Researcher: The starting design is a nanobody against bacterial large ribosomal subunit protein uL29.

Target: MKAKEWRDLDLAEVETKVEQLRSELFTARIRKDTGQLENTAKLRTLRRDIARAETILREQRVSRSERQGAGE

Starting binder: QVQLVESGGGLVQAGGSLRLSCVVSGSISSILELGWYRQAPGKQRELVAAISEGGLTNYVDSVKGRFTISKDNAKKTVYLQMNSLKPEDTADYFCNLELLYRPDFDVWGQGTQVTVSS

Predicted starting complex, target first:
Amino acid sequence: MKAKEWRDLDLAEVETKVEQLRSELFTARIRKDTGQLENTAKLRTLRRDIARAETILREQRVSRSERQGAGE
Amino acid sequence: QVQLVESGGGLVQAGGSLRLSCVVSGSISSILELGWYRQAPGKQRELVAAISEGGLTNYVDSVKGRFTISKDNAKKTVYLQMNSLKPEDTADYFCNLELLYRPDFDVWGQGTQVTVSS
């Protein structure tokens, strides 16, 4: 998922998606350890998507806090 | 740099409990995950449990309901509470830290031995 697509989601949607990605990463790690993971590039993609999503969450939490504090 | 130090291993009877600790020291940027792995003699290391910086947890099926991973951010410590221990849980337990923006670079502790006697 591209960074623009992540930024179009609200905070709760991004959090839910991150939870799903982390569960998929955990399963993929187990499958790699047992030789059952056919596409080893999947681990890199999941890690990159998680990193991208976590950056977006950090940006949104900072922006939300600043707007709420400044909106008074 | 970042260091991980495990403790809390030991000898325990089947059905017993142990709590492992992993103290994280050094300068840490954003963390992808902290995890516990184990390695029994003659076997490959296997993932047991993981916890994200935000507290999301995952477990391998063989430990679900018996093991709990948790963390204390103030103490920079990750725990593995192991209940209802079985002889097949006997292994060297390792703490691992993977960085969010450096996925090819992870940090390992030295391990702590858990022995479960029947």

With each chain numbered sequentially, how does it sit?

Modeller: It lies against an arginine-rich helical surface. Binder Glu33 forms salt bridges with target Arg22 and Arg29, and binder Glu98 with target Arg29 and Arg47. CDR2 and the framework cover target Phe26 and Ile30, while CDR3 reaches target Ala51, Glu54 and Thr55. Nothing here is measured in a lab; structures and outcomes alike are computed.

Researcher: Binder Leu56, in CDR2, rests against target Glu19 and Arg22. Characterise the outcome of Leu56 to Arg.

Modeller: Predicted binding is impaired, and the starting design stays. The mutant has no reliable pose. Arginine could pair with target Glu19, but repulsion from target Arg22 may outweigh that.

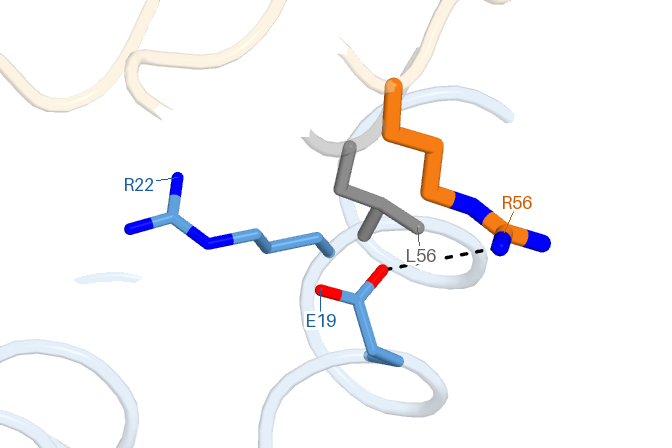
Leu56 to Arg near target Glu19 and Arg22, with the old side chain gray, the new one orange and target residues blue. Dashes in these pictures mark polar contacts in a single prediction; the discussion ignores those that don't recur across predictions.

Researcher: Binder Asn58, also in CDR2, lies against target Phe26. How would binding shift with Asn58 to Pro?

Modeller: It is predicted to weaken, with no dependable placement. Proline restricts the backbone and lacks an amide hydrogen, which may distort this stretch.

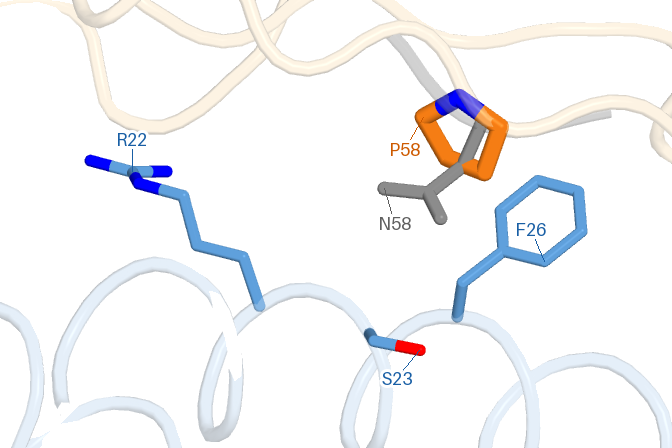
Asn58 to Pro near target Arg22, Ser23 and Phe26.

Researcher: Binder Ser52 touches target Arg22, and binder Asn58 touches target Phe26. True or false: Ser52 to Tyr with Asn58 to Arg favors binding.

Modeller: False; the pair is predicted to disfavor it, and the pose is uncertain. Extra bulk or positive charge could be responsible, but this mutant cannot separate them.

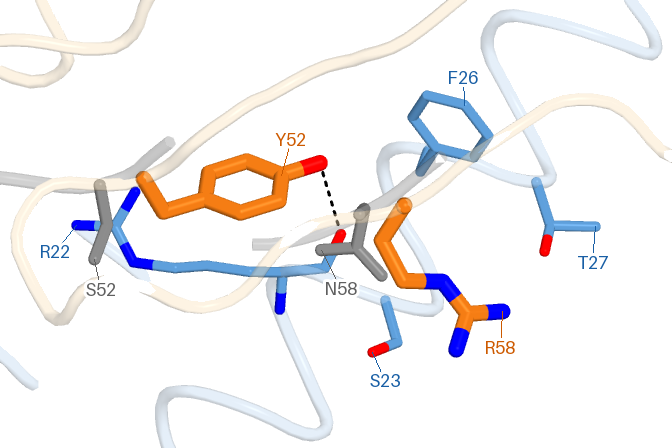
Ser52 to Tyr and Asn58 to Arg near target Arg22, Ser23, Phe26 and Thr27.

Researcher: In CDR3, binder Tyr101 contacts target Ala51 and hydrogen-bonds to target Thr55. Would Tyr101 to Ile help or hurt?

Modeller: It hurts in the prediction, leaving no convincing pose. Isoleucine has neither the ring nor the hydroxyl, so it probably cannot replace tyrosine's reach and hydrogen bonding.

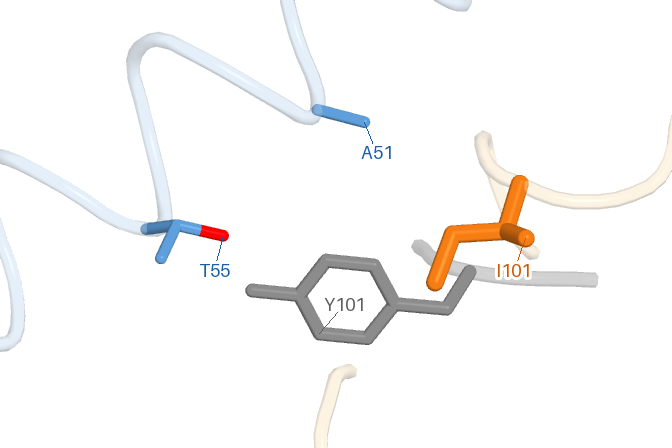
Tyr101 to Ile near target Ala51 and Thr55.

Researcher: Return to binder Ser52, against target Arg22. Evaluate Ser52 to Tyr alone.

Modeller: Predicted affinity falls sharply, further than when it accompanies Asn58 to Arg. No trustworthy pose explains that difference, but a large ring plausibly crowds a space that suits serine.

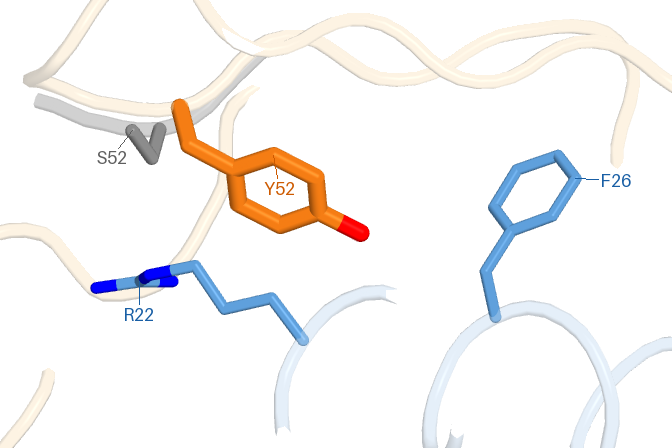
Ser52 to Tyr near target Arg22 and Phe26.

Researcher: Binder Leu32, in CDR1, hydrogen-bonds through its backbone to target Arg22 and contacts target Arg47 and Ile50. Binder Leu56 meets target Glu19 and Arg22. Does Leu32 to Phe with Leu56 to Ile reduce the hold?

Modeller: No, the predicted hold becomes firmer, making this the running best. Binder Ile56 keeps leucine's partners and adds target Val18, while binder Phe32 only grazes target Arg22. Binder Ile31 now meets target Glu54, and binder Glu53 forms a salt bridge with target Arg58. Binder Leu100 loses target Ala51, and binder Tyr101 its bond to target Thr55. Better hydrophobic fit may contribute, but neither mutation can take sole credit.

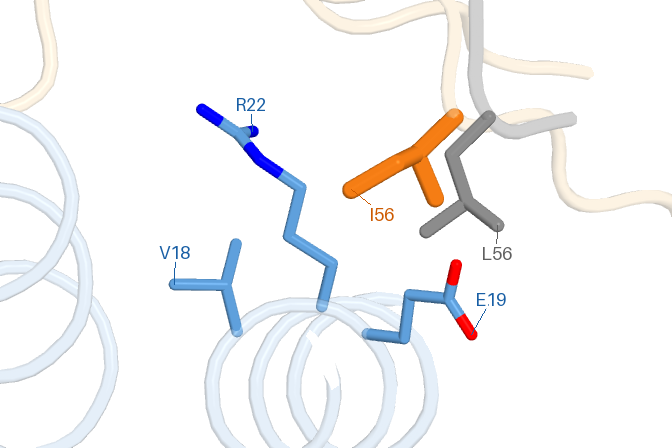
Leu56 to Ile near target Val18, Glu19 and Arg22.

Researcher: Binder Ser30, in CDR1, has no consistent target contact. Characterise the outcome of Ser30 to Asp.

Modeller: Predicted binding improves, and this becomes the running best. Binder Asp30 lies against target Arg58 and forms a salt bridge, so the gain likely comes from matching that positive charge. Binder Phe32 also settles against target Arg22 and Leu25, with a backbone hydrogen bond to the arginine. Binder Ile31, Tyr37 and Leu100 lose contact with target Glu54, Arg29 and Ile50, respectively.

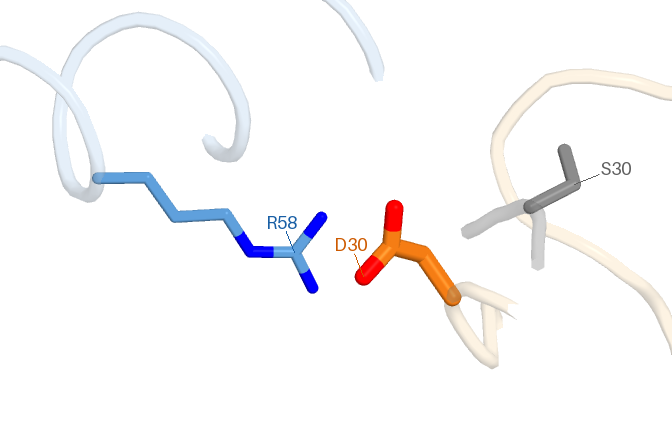
Ser30 to Asp near target Arg58.

Researcher: Binder Leu100, in CDR3, now rests on target Ala51 and Glu54, its backbone bonded to target Arg47. How would binding shift with Leu100 to Trp?

Modeller: It is predicted to weaken greatly. Tryptophan keeps the backbone bond and target Ala51 but loses target Glu54. Binder Asp30 no longer lies snugly against target Arg58, and the bond from binder Tyr101 to target Thr55, present in this running best, disappears. The bulky ring probably displaces its neighbours.

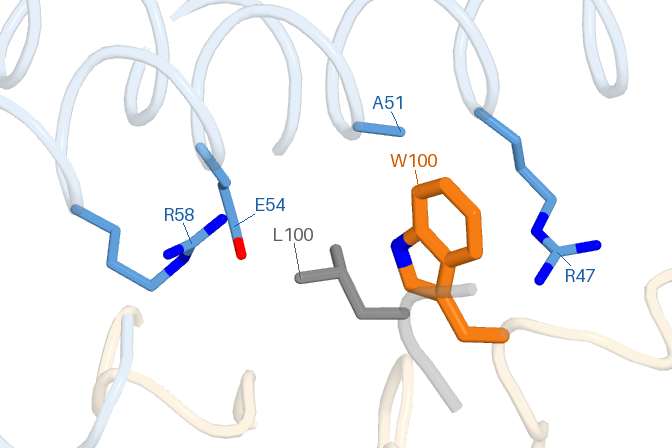
Leu100 to Trp near target Arg47, Ala51, Glu54 and Arg58.

Researcher: Binder Asn58 sits on target Phe26, which binder Tyr59 only brushes. True or false: Asn58 to Asp with Tyr59 to Phe favors binding.

Modeller: False; predicted binding is much poorer, with no credible pose. Placing a charge against an aromatic ring may be costly, though the missing tyrosine hydroxyl could also matter.

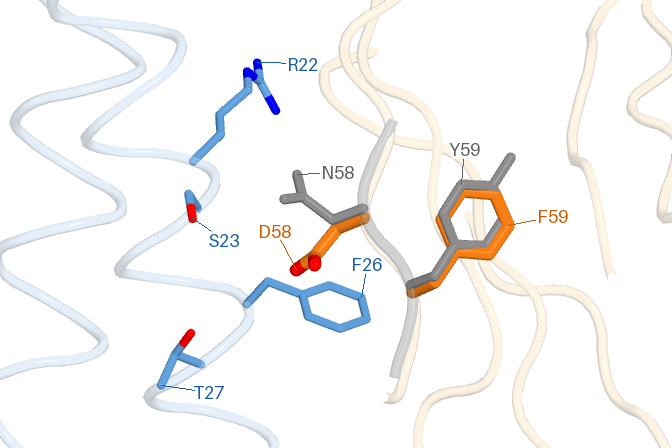
Asn58 to Asp and Tyr59 to Phe, overlaid on the earlier pose, near target Arg22, Ser23, Phe26 and Thr27.

Researcher: Binder Glu98 pairs with target Arg29 and Arg47, and the backbone of binder Leu99 bonds to that same Arg47. Would Glu98 to His with Leu99 to Phe help or hurt?

Modeller: It hurts badly in the prediction, and the binder sits differently. Binder His98 merely touches target Arg29, and binder Phe99 has no lasting contact. Losing the salt bridges is a likely cause, though the mutations are not separated.

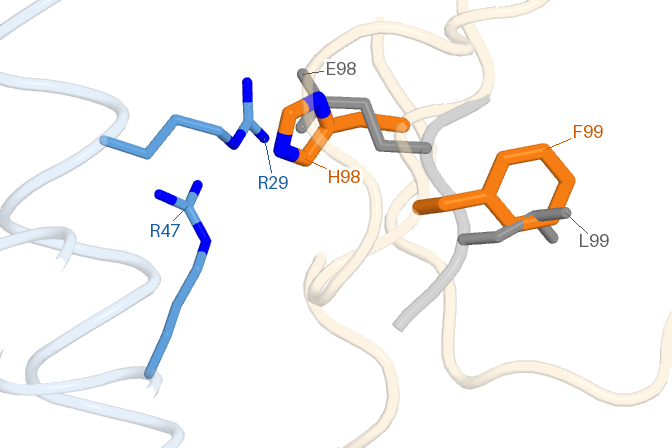
Glu98 to His and Leu99 to Phe, with the old binder overlaid on the new pose, near target Arg29 and Arg47.

Researcher: Binder Ser52 still touches target Arg22. Evaluate Ser52 to Asn.

Modeller: Predicted affinity drops steeply, and no firm pose emerges. Asparagine is polar and only modestly larger, so together with the tyrosine result this suggests very little spare room.

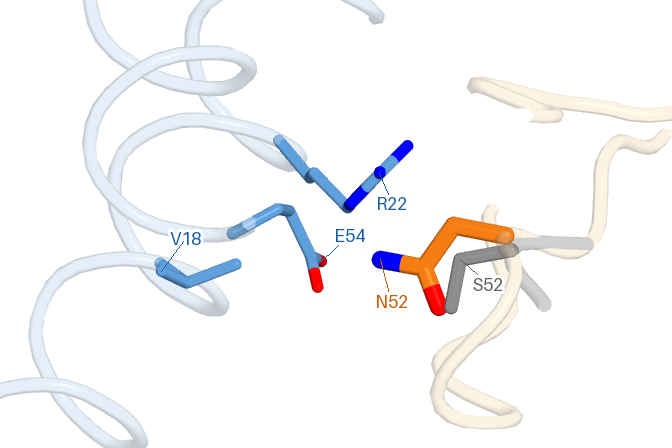
Ser52 to Asn, overlaid on the earlier pose, near target Val18, Arg22 and Glu54.

Researcher: Binder Asp30 pairs with target Arg58, and binder Glu98 with target Arg29 and Arg47. Does Asp30 to Ser with Glu98 to Trp reduce the hold?

Modeller: Yes, the predicted hold is greatly reduced. The pose changes, with binder Trp98 on target Phe26, Arg29 and Ile30, and binder Ser30 without a regular partner. The new packing apparently cannot make up for removing both acids.

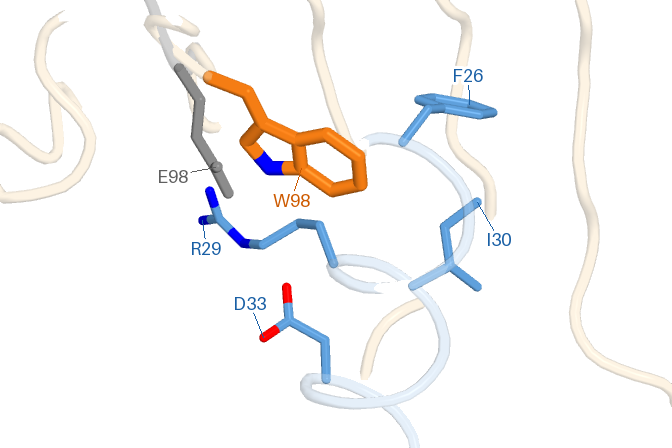
Glu98 to Trp, with the old binder overlaid on the new pose, near target Phe26, Arg29, Ile30 and Asp33.

Researcher: Binder Ile28 and Leu34, in CDR1, make no sustained target contact. Characterise the outcome of Ile28 to Val with Leu34 to Ile.

Modeller: Predicted binding improves, and both carry forward into the running best. Neither new residue engages the target, so contacts do not explain the gain. One or both might subtly reshape the loop.

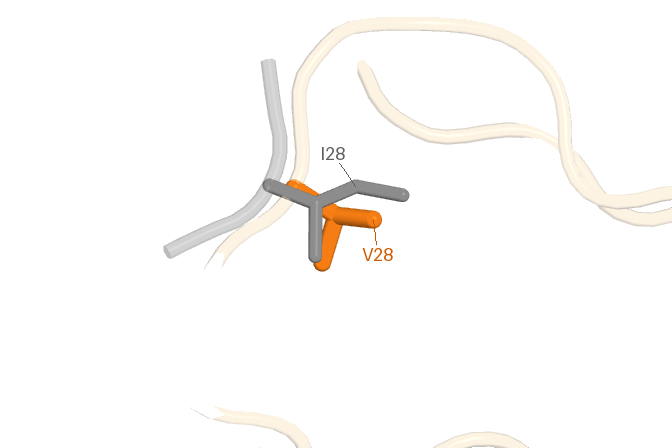
Ile28 to Val, with no target residue close enough to be drawn.

Researcher: Binder Phe32 now nestles against target Arg22, Leu25, Arg47 and Ile50, its backbone bonded to Arg22. How would binding shift with Phe32 to Gln?

Modeller: It is expected to weaken greatly. Glutamine holds none of those contacts, and binder Leu99 loses its backbone bond to target Arg47. Binder Ile31 picks up target Glu54 and Arg58, and binder Tyr37 bonds to target Arg29, without compensating. This patch seems to need a hydrophobic side chain.

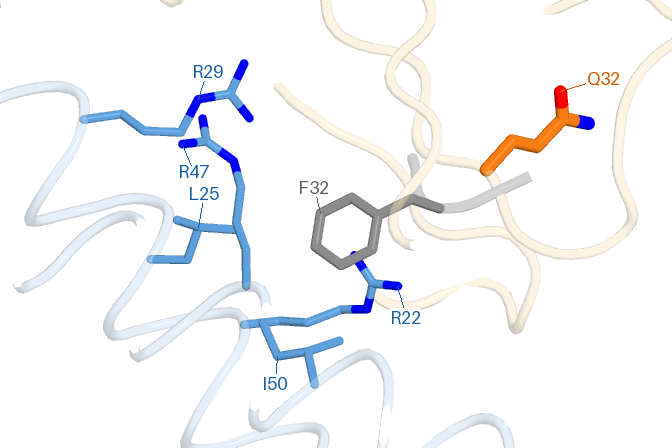
Phe32 to Gln near target Arg22, Leu25, Arg29, Arg47 and Ile50.

Researcher: Binder Leu100 rests on target Ala51 and Glu54. True or false: Leu100 to Phe favors binding.

Modeller: False; it is predicted to disfavor binding. Phenylalanine keeps both partners, but binder Tyr101 loses its bond to target Thr55, as with tryptophan. Aromatic bulk here probably nudges the neighbouring tyrosine aside.

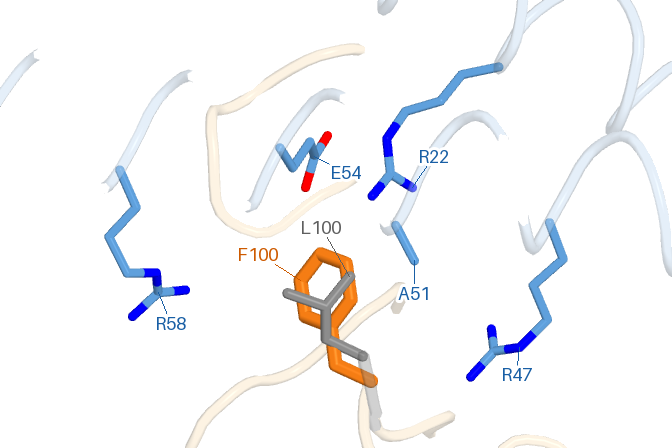
Leu100 to Phe near target Arg22, Arg47, Ala51, Glu54 and Arg58.

Researcher: Binder Asn58 touches target Phe26, and binder Tyr101 hydrogen-bonds to target Thr55 and Arg58. Would Asn58 to Lys with Tyr101 to Ile help or hurt?

Modeller: It hurts severely in the prediction. Binder Lys58 retains target Phe26 and adds a salt bridge to target Glu19 and a hydrogen bond to target Ser23. Binder Val60 also reaches target Phe26. However, binder Ile101 only contacts target Ala51, and binder Leu100 loses target Glu54. Tyr101 to Ile is unfavorable alone in the starting design, so the lost tyrosine bonds may contribute; lysine's own effect is unknown.

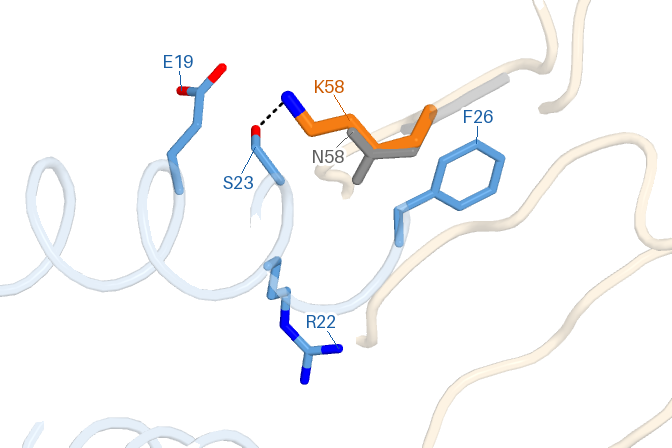
Asn58 to Lys near target Glu19, Arg22, Ser23 and Phe26.

Researcher: Which design comes out best overall?

Modeller: The one carrying Ile28 to Val, Ser30 to Asp, Leu32 to Phe, Leu34 to Ile and Leu56 to Ile. Its predicted binding is far better than the starting design's, with moderate confidence in the interface.

Final binder: QVQLVESGGGLVQAGGSLRLSCVVSGSVSDIFEIGWYRQAPGKQRELVAAISEGGITNYVDSVKGRFTISKDNAKKTVYLQMNSLKPEDTADYFCNLELLYRPDFDVWGQGTQVTVSS

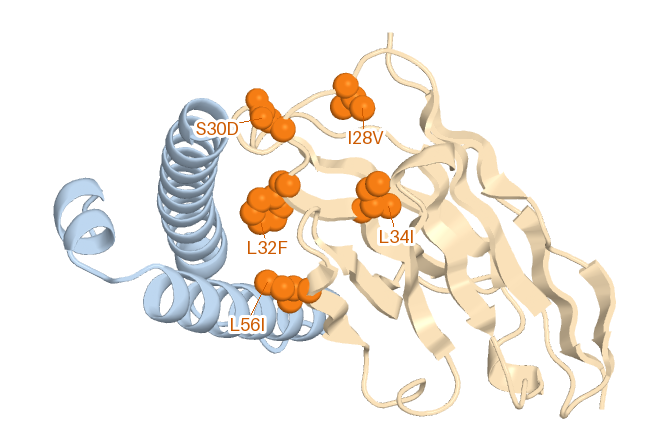
The final complex, with the target pale blue, the binder pale orange and side chains that differ from the start as orange spheres.

Researcher: What does this target want from a binder?

Modeller: The predictions favor acids facing its arginines: binder Asp30 for target Arg58, binder Glu98 for target Arg29 and Arg47, and binder Glu33, never varied, for target Arg22 and Arg29.

They also favor well-fitted hydrophobic side chains: binder Phe32 against target Leu25 and Ile50, binder Ile56 beside target Val18, and binder Leu100 on target Ala51. Binder Tyr101 supplies hydrogen bonds to target Thr55 and Arg58, while binder Leu47, Ala50, Asn58 and Val60 cover the patch around target Phe26 and Ile30.

In the binder, the predictions argue against enlarging Ser52, glutamine at 32, arginine at 56, aromatics at 100, and giving up Glu98 or Tyr101. Every mutant replacing binder Asn58 also fares worse, though only proline is tested alone.